Substitutions in a minibinder against an arginase family protein

The target is an arginase family protein from Nonomuraea.

Target sequence: MLAEMVGAADQRVCVDVDDDLRSTAVKVRAAVGQAQGGLLVTVGGDCGVELEPVAAARERYGDRLVVVWFDAHGDLNTPESSPSGAYHGMVLRALTGEGPEGLVAREPVAPGRIVLVGVRDLDSGEVAFVEEHGVRHLPVVDGAGLVAAIEGCGAGAPEDGGSEGREPVVYVHIDLDVLDPLVFRSVGCPTPGGLQPDQLLALVAAVAERFEVAGLGLTEYEPSRREDQELLSGLVGELVKVCAQPGRTTPR

Starting binder: GLTDEQLQVIVIRDKNMDDEEFRELREEIRREVVAWLRENIDDPDTRIHLIFIIPSPEAWRRYR

Modelled complex:
Amino acid sequence: MLAEMVGAADQRVCVDVDDDLRSTAVKVRAAVGQAQGGLLVTVGGDCGVELEPVAAARERYGDRLVVVWFDAHGDLNTPESSPSGAYHGMVLRALTGEGPEGLVAREPVAPGRIVLVGVRDLDSGEVAFVEEHGVRHLPVVDGAGLVAAIEGCGAGAPEDGGSEGREPVVYVHIDLDVLDPLVFRSVGCPTPGGLQPDQLLALVAAVAERFEVAGLGLTEYEPSRREDQELLSGLVGELVKVCAQPGRTTPR
Amino acid sequence: GLTDEQLQVIVIRDKNMDDEEFRELREEIRREVVAWLRENIDDPDTRIHLIFIIPSPEAWRRYR
Repeated sequence: MLAEMVGAADQRVCVDVDDDLRSTAVKVRAAVGQAQGGLLVTVGGDCGVELEPVAAARERYGDRLVVVWFDAHGDLNTPESSPSGAYHGMVLRALTGEGPEGLVAREPVAPGRIVLVGVRDLDSGEVAFVEEHGVRHLPVVDGAGLVAAIEGCGAGAPEDGGSEGREPVVYVHIDLDVLDPLVFRSVGCPTPGGLQPDQLLALVAAVAERFEVAGLGLTEYEPSRREDQELLSGLVGELVKVCAQPGRTTPR
Repeated sequence: GLTDEQLQVIVIRDKNMDDEEFRELREEIRREVVAWLRENIDDPDTRIHLIFIIPSPEAWRRYR
């Protein structure tokens, strides 16, 4: 009875999520490991789920990976700096190598390979981290500006003997609270001054047209309005489409 | 259209989600996302892996 599958026709694994964050991370890592070839899309209610998909992309692509973080918040706290103690406010910091024991990326993303987009609510410790470590912070940007910022993320790292090309590969993280709450309010922390949905889509499309997309994460949906659910369904489909279909690239 | 072999869907559900809630979630995913992708993606080389993760909000919001 647990295993009735969606009409996508392959057998889907039904995995129970434990309350223990570490046990959940193990299950997510296993599911990500089954995703071979093509676009990985992760959809979760909490940004903390992004630890393993992004970590896997970092392990796969090494220092070519650029993480583009669409969010109203920085998610750059440590356990010591976090006002709430909630992991969802720490996950990006954990991806850079600092975080709760057992919930930190094994191969850290260098802070200079992170681009924050739409981030407009940073705690003082997060501001300090962004300034000290050169995290790119783009509260307002257009597609050309975002592409330029990604190209600038240290793409000239030293050559190793086995690598070809230093073209960035991008992981796109989207916390839905990046959207303006006047148009989308089904999030836990609505924050004024957000993006319009067509702005978000245009930014992601610009990234996907220029760069290979390692994965797409969509997080922080908290259902409260039917209109938001309908908007989200359309938006998710469009985001997946632009990330799955390279615009100017012919990888064949 | 995207074929069944081009699209893999994995759902990691909350252990407390009963079978009716899970059935409703899967049908919503099929109706709103999977159907749209099948109709709107034509490239035969495209492959998509969708992972839906529905942890307890409390487990992810608090650490310690």

All structures and outcomes here are computed predictions, not experimental measurements.

1. The K15N variant and the starting design, our first incumbent, are predicted to bind about equally: true or false? True, so the incumbent stays. The binder's loop residue Lys15 only grazes target Asp16, and Asn15 only grazes target Lys27. Exchanging one marginal contact for another probably matters little.

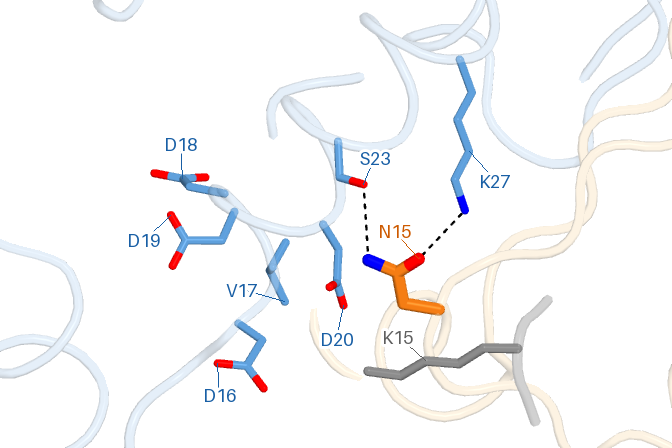
K15N is shown with the old side chain gray, the new one orange and target residues blue, including Asp16 and Lys27. Here and below, any dashes link polar atoms that lie close in one sampled model; the text follows the consensus of the predictions, so the two can differ.

2. Do you expect T46I with W60R to hold the target more firmly than the incumbent does? Yes, the prediction is firmer binding, and both are carried forward. In a binder loop, Thr46 skims target Ala244, whereas the more hydrophobic Ile46 rests against Ala244 and Pro246. In the binder's second helix, Trp60 brushes target Asp46, while Arg60 lies against Glu222, plausibly helped by their opposite charges. The pose shifts too, and neither substitution can be credited alone.

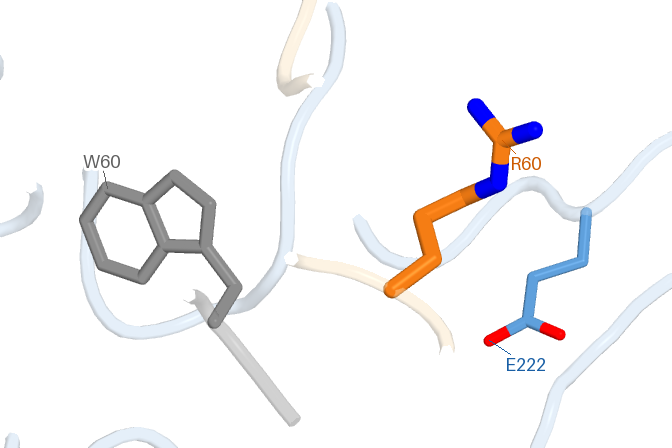
W60R is shown beside target Glu222, with the old binder laid onto the new pose.

3. Would you rate F52Y with I53E as positive, negative or null for predicted affinity? Strongly negative, and the pair is dropped. In the incumbent's second strand, Phe52 contacts target Val43, while Ile53 nestles against target Val28, Thr42 and Val49 and forms backbone hydrogen bonds with Val43 and Gly45. The variant cannot be placed reliably, so its contacts are unknown. Burying a charge among valines is a likely cost, though the tyrosine may contribute.

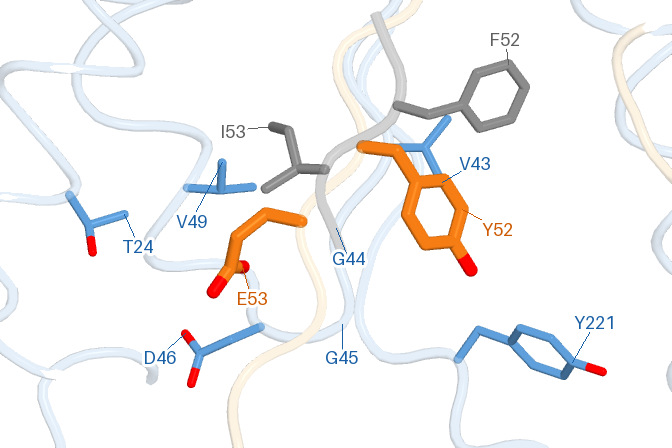
F52Y and I53E are shown with target residues including Val43, Gly45 and Val49.

4. Does predicted binding rise after V33A with R60Q? No, it falls, and the incumbent stays. Val33, in the binder's first helix, lightly touches target Val236; Ala33 has no stable partner. Binder Arg60 sits against target Glu222, but Gln60 only skims it and Tyr221. As the pose shifts, binder Trp36 and Leu37 lose target Glu238 and Val240, respectively. Either the lost bulk or the lost charge could be responsible.

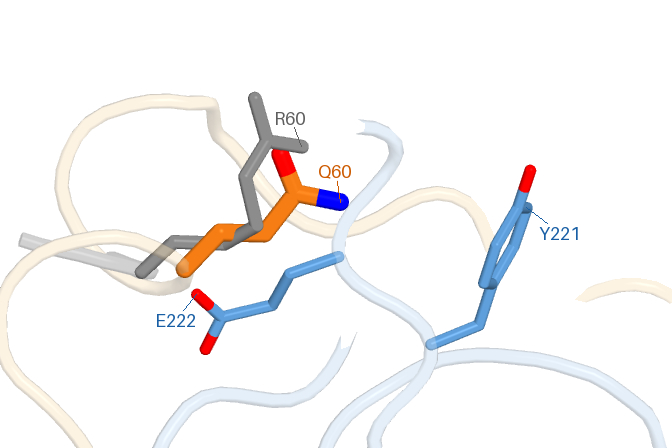
R60Q is shown beside target Tyr221 and Glu222.

5. The I51L variant matches the incumbent in predicted binding: true or false? True, roughly, and it is not kept. Ile51, in the binder's second strand, contacts target Ala31, Val32 and Leu40. Leu51 contacts Ala31 and Thr42, while binder Ile53 loses Thr42. Backbone pairing with target Val41 and Val43 survives, suggesting that this site accepts another hydrophobic side chain of the same size.

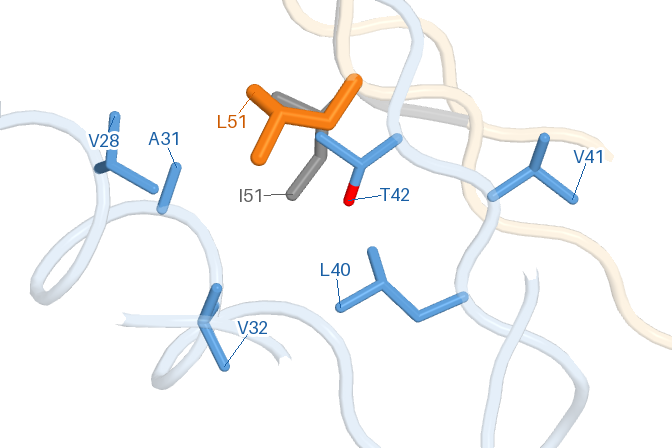
I51L is shown among target Ala31, Val32, Leu40 and Thr42.

6. What is your view of I51L with Y63R: is the target held more firmly? No, about as firmly in the model, so neither is kept. Leu51 behaves as before. In the binder's second helix, Tyr63 leans on target Ala86 and His88, whereas Arg63 makes a backbone hydrogen bond with Ser84. Those aromatic contacts appear replaceable.

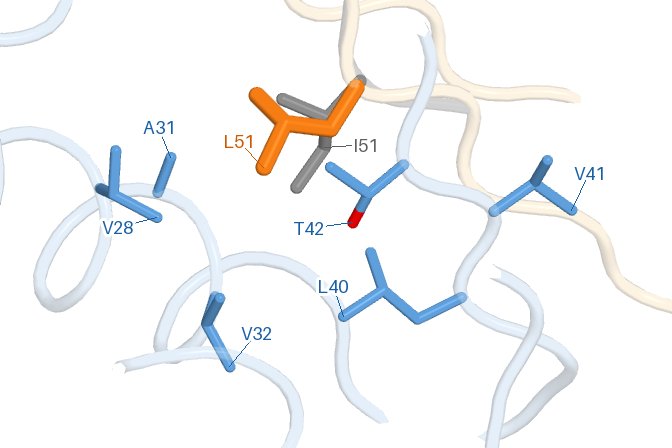
I51L is shown with target residues including Val28, Ala31 and Thr42.

7. Is W36K with P55S positive, negative or null for predicted affinity? Null, most likely, and the incumbent stands. Trp36, in the binder's first helix, covers target Gly237, Glu238 and Lys241; Lys36 merely brushes Ser233 and Gly234. Replacing the binder's loop residue Pro55 with serine weakens its contact with target Gly45. In the shifted pose, binder Lys15 gains a salt bridge to target Asp20, which may offset these losses.

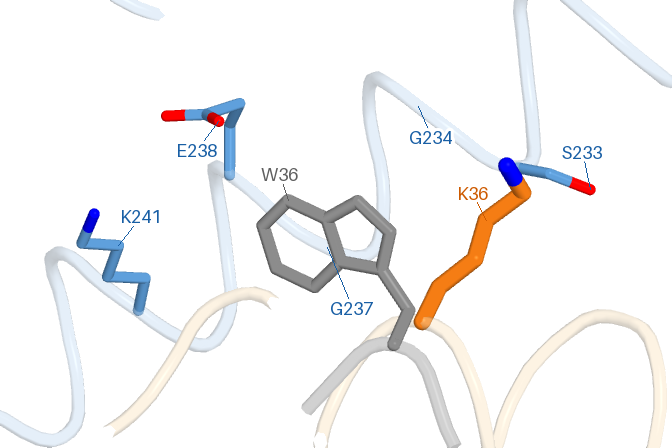
W36K is shown beside target Ser233, Gly234, Gly237, Glu238 and Lys241.

8. Can you determine whether modelled binding rises after I51W with E58F? It falls steeply, and both are discarded. Binder Trp51 retains the partners of Ile51. In the second helix, Glu58 has no lasting contact, while Phe58 reaches target Leu21, Val49, Tyr87 and their neighbours. However, the pose shifts, and the binder's first-strand residues Ile10 and Ile12 lose target Ala31 and Val28. The added bulk may pry that strand away despite the new contacts.

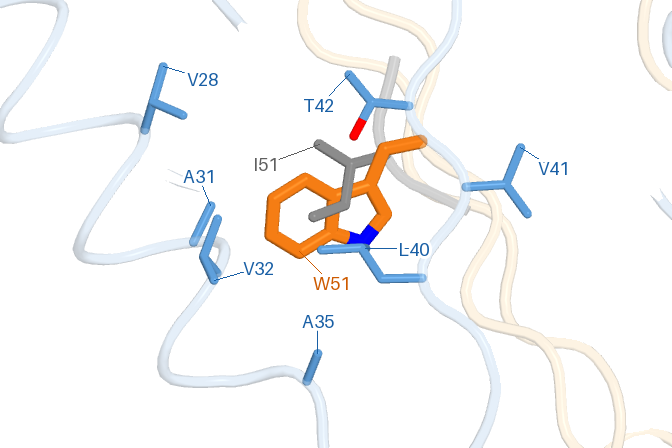
I51W is shown among target Val28, Ala31, Val32 and Leu40.

9. The R26N variant and the incumbent are expected to bind about equally: true or false? False; the variant is predicted to bind far better and becomes the incumbent. Arg26, in the binder's first helix, has no stable contact, and Asn26 only grazes target Tyr221 and Pro223. Yet the pose changes, bringing binder Phe22 and Leu25 against Pro223 and binder Ile29 against Tyr221. Removing a long, charged side chain may let the helix's hydrophobic face settle onto this target loop.

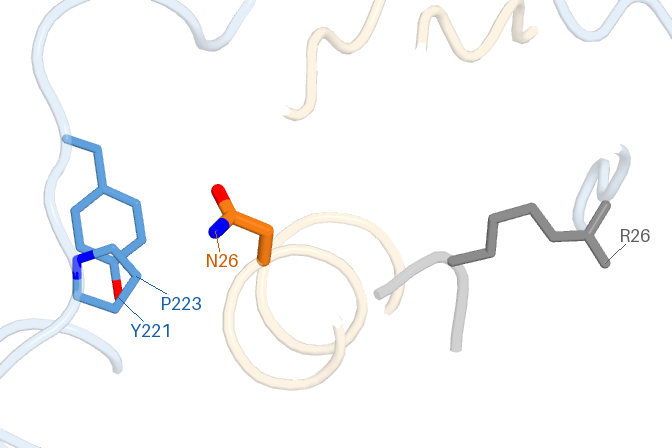
R26N is shown near target Tyr221 and Pro223, with the old binder laid onto the new pose.

10. Would you say I48Y leaves the target more firmly bound? No, far less firmly by prediction, so it is rejected. Ile48, in the binder's second strand, fits against target Val240 and Ala244. Tyr48 keeps both and adds Leu39, but the pose moves and binder Asn40 loses its backbone hydrogen bond to target Lys241. The ring may be too large, though the contacts do not fully explain such a drop.

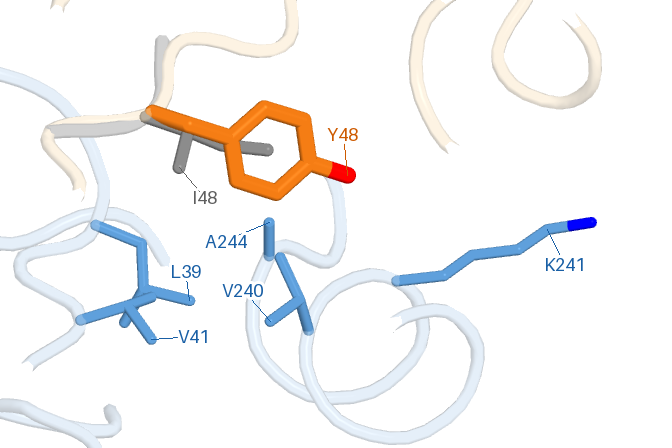
I48Y is shown among target Leu39, Val240, Lys241 and Ala244.

11. How would you rate W36L with I51Y for predicted affinity: positive, negative or null? Strongly negative, and the incumbent remains. Of Trp36's target partners, binder Leu36 retains only Gly237. Binder Tyr51 keeps the isoleucine's contacts and adds a hydrogen bond to the backbone of target Ala31, but binder Ile10 loses Ala31 and Phe22 loses target Pro223. The echo of trial 8 suggests crowding by a ring at position 51, although neither trial isolates it.

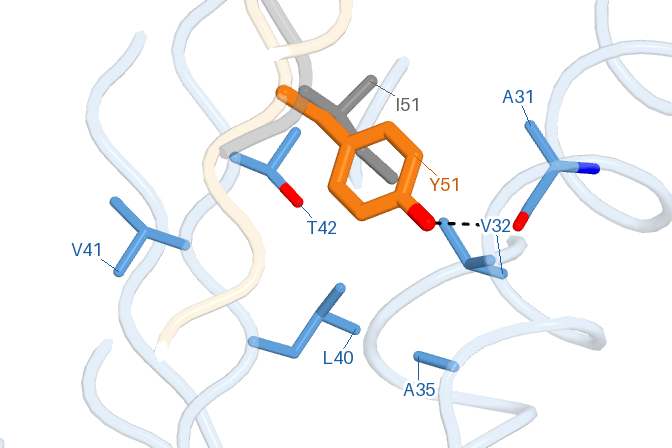
I51Y is shown among target Ala31, Val32, Ala35 and Leu40.

12. Does computed binding rise after E28D? No, it stays about flat, and Glu28 is retained. From the binder's first helix, Glu28 forms a salt bridge with target Arg226 and a hydrogen bond with Gln229. The shorter Asp28 scarcely reaches either. Binder Glu32 takes up a salt bridge with Arg226, which probably compensates.

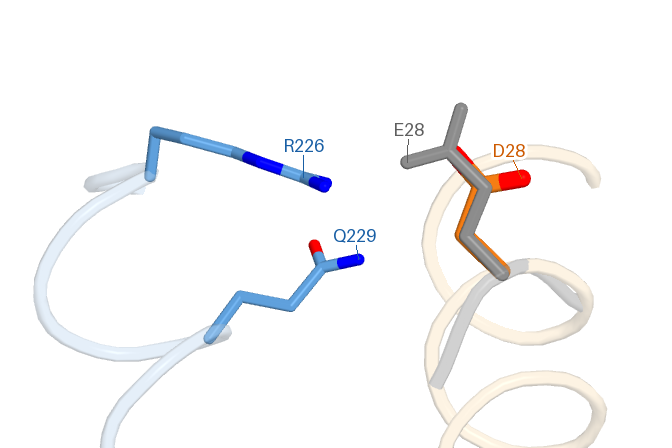
E28D is shown beside target Arg226 and Gln229.

13. A variant with F22L and V33K is predicted to bind about as well as the incumbent: true or false? False; it fares far worse and is dropped. In the binder's first helix, Leu22 loses the contact Phe22 makes with target Pro223. Lys33 trades valine's hydrophobic contact with target Val236 for packing and a hydrogen bond with Tyr221. Binder Leu25 and Ile29 also leave Pro223 and Tyr221, so either substitution may be unseating the helix.

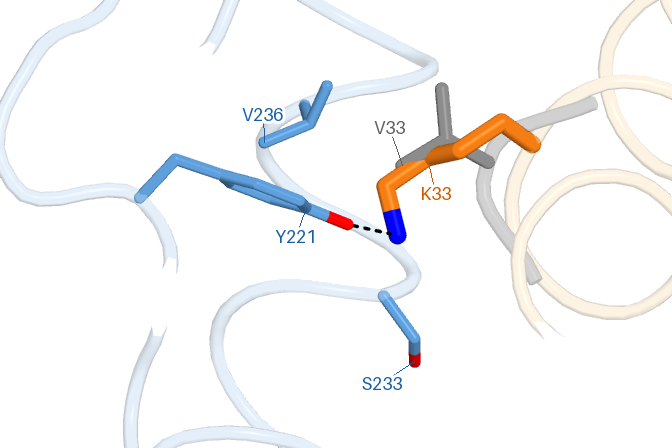
V33K is shown with target Tyr221, Ser233 and Val236.

14. Do you think R13E with I29L grips the target more firmly? Yes, in the model, and this variant becomes the incumbent. In the binder's first strand, Arg13 lacks a stable partner, while Glu13 pairs backbone to backbone with target Val15. Nearby, binder Val11, Ile12 and Asp14 gain contacts with target Arg12, Val15 and Val17, respectively. In the helix, Leu29 keeps isoleucine's target partners Tyr221, Gln229 and Leu232 and adds Ser233. Either the strand's new fit or the helix's could explain the gain.

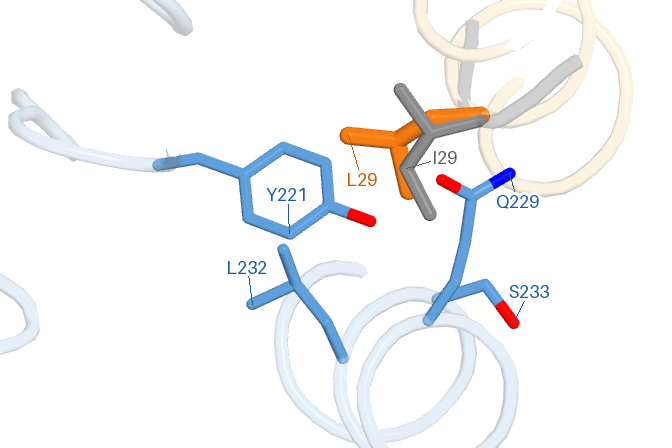
I29L is shown among target Tyr221, Gln229, Leu232 and Ser233.

15. Is D14L with V33I positive, negative or null for expected affinity? Most likely null, so neither is kept. The binder's loop residue Asp14 contacts target Val17, whereas Leu14 meets Val15 and Asp20. Binder Ile12 loses Val15, perhaps cancelling any benefit. Binder Ile33 sits against target Ser233 and Val236 just as Val33 does, in keeping with their similar chemistry.

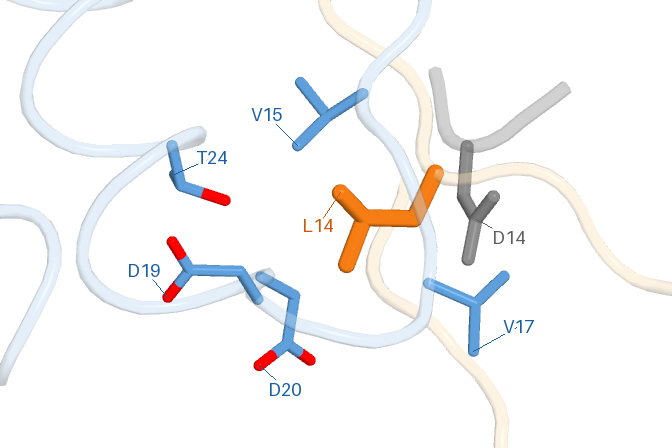
D14L is shown near target Val15, Val17 and Asp20.

16. Will predicted binding rise after L29P with F52E? No, it falls, and the incumbent holds. Binder Pro29 keeps target Tyr221 and Gln229 but loses Leu232 and Ser233, and binder Phe22 leaves target Pro223. Binder Glu52 still contacts target Val43, as Phe52 does. Proline tends to distort helices, and a charged side chain is a poor partner for valine, so both may contribute.

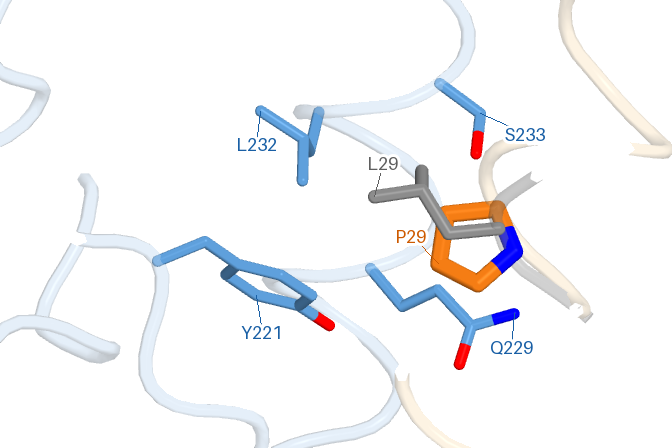
L29P is shown among target Tyr221, Gln229, Leu232 and Ser233.

17. The V34W variant and the incumbent have about equal predicted affinity: true or false? True, and the incumbent stays. Val34, in the binder's first helix, makes no lasting contact, and even the much larger Trp34 only brushes target Val6. The position seems peripheral to the interface.

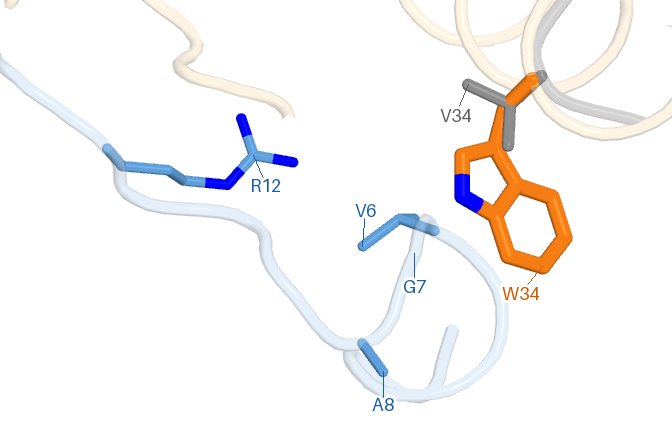
V34W is shown near target Val6, Gly7, Ala8 and Arg12.

The best design overall comes from trial 14. It carries R13E, R26N, I29L, T46I and W60R, and is predicted to bind far better than the start, with a confidently modelled interface.

Final binder: GLTDEQLQVIVIEDKNMDDEEFRELNEELRREVVAWLRENIDDPDIRIHLIFIIPSPEARRRYR

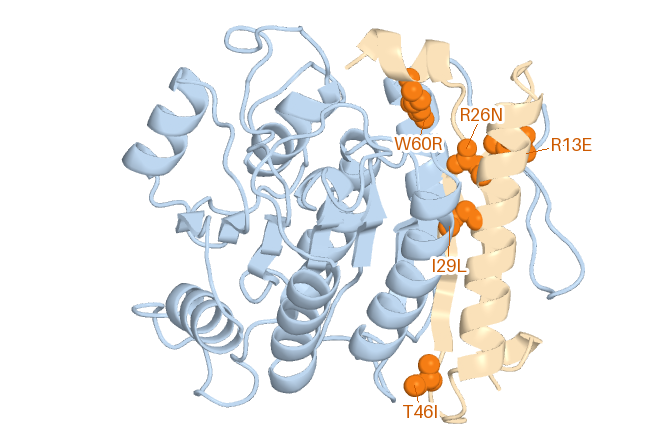
The final complex is shown with the target pale blue, the binder pale orange and the side chains that differ from the start as orange spheres.

The predictions favor a binder strand, spanning Arg47 to Ile53, that pairs with the backbone of target Leu39, Val41 and Val43. Its hydrophobic side chains appear to need the proper size: isoleucine at 48 and 53, and isoleucine or leucine at 51. Tyrosine at 48 is best avoided. Aromatic rings at 51 and glutamate at 52 or 53 also look unfavorable, though each appears only alongside another substitution.

Along the binder's first helix, the predictions favor a hydrophobic face: Phe22 and Leu25 against target Pro223, Leu29 against target Tyr221 and Leu232, and valine or isoleucine at 33 against target Val236. Asparagine is strongly preferred to arginine at 26, and an acidic side chain near target Arg226 seems useful. Variants containing proline at 29, or alanine or lysine at 33, fare poorly, while position 34 tolerates bulk.

At the edges, the favored design pairs Glu13 with the backbone of target Val15, rests the hydrophobic Ile46 on target Ala244, and offers positive charge to target Glu220 and Glu222. In the final model, those salt bridges come from binder Arg64 rather than Arg60. Above all, the predictions favor side chains that let the strands and first helix sit on the target together, since new contacts can come at the price of existing ones.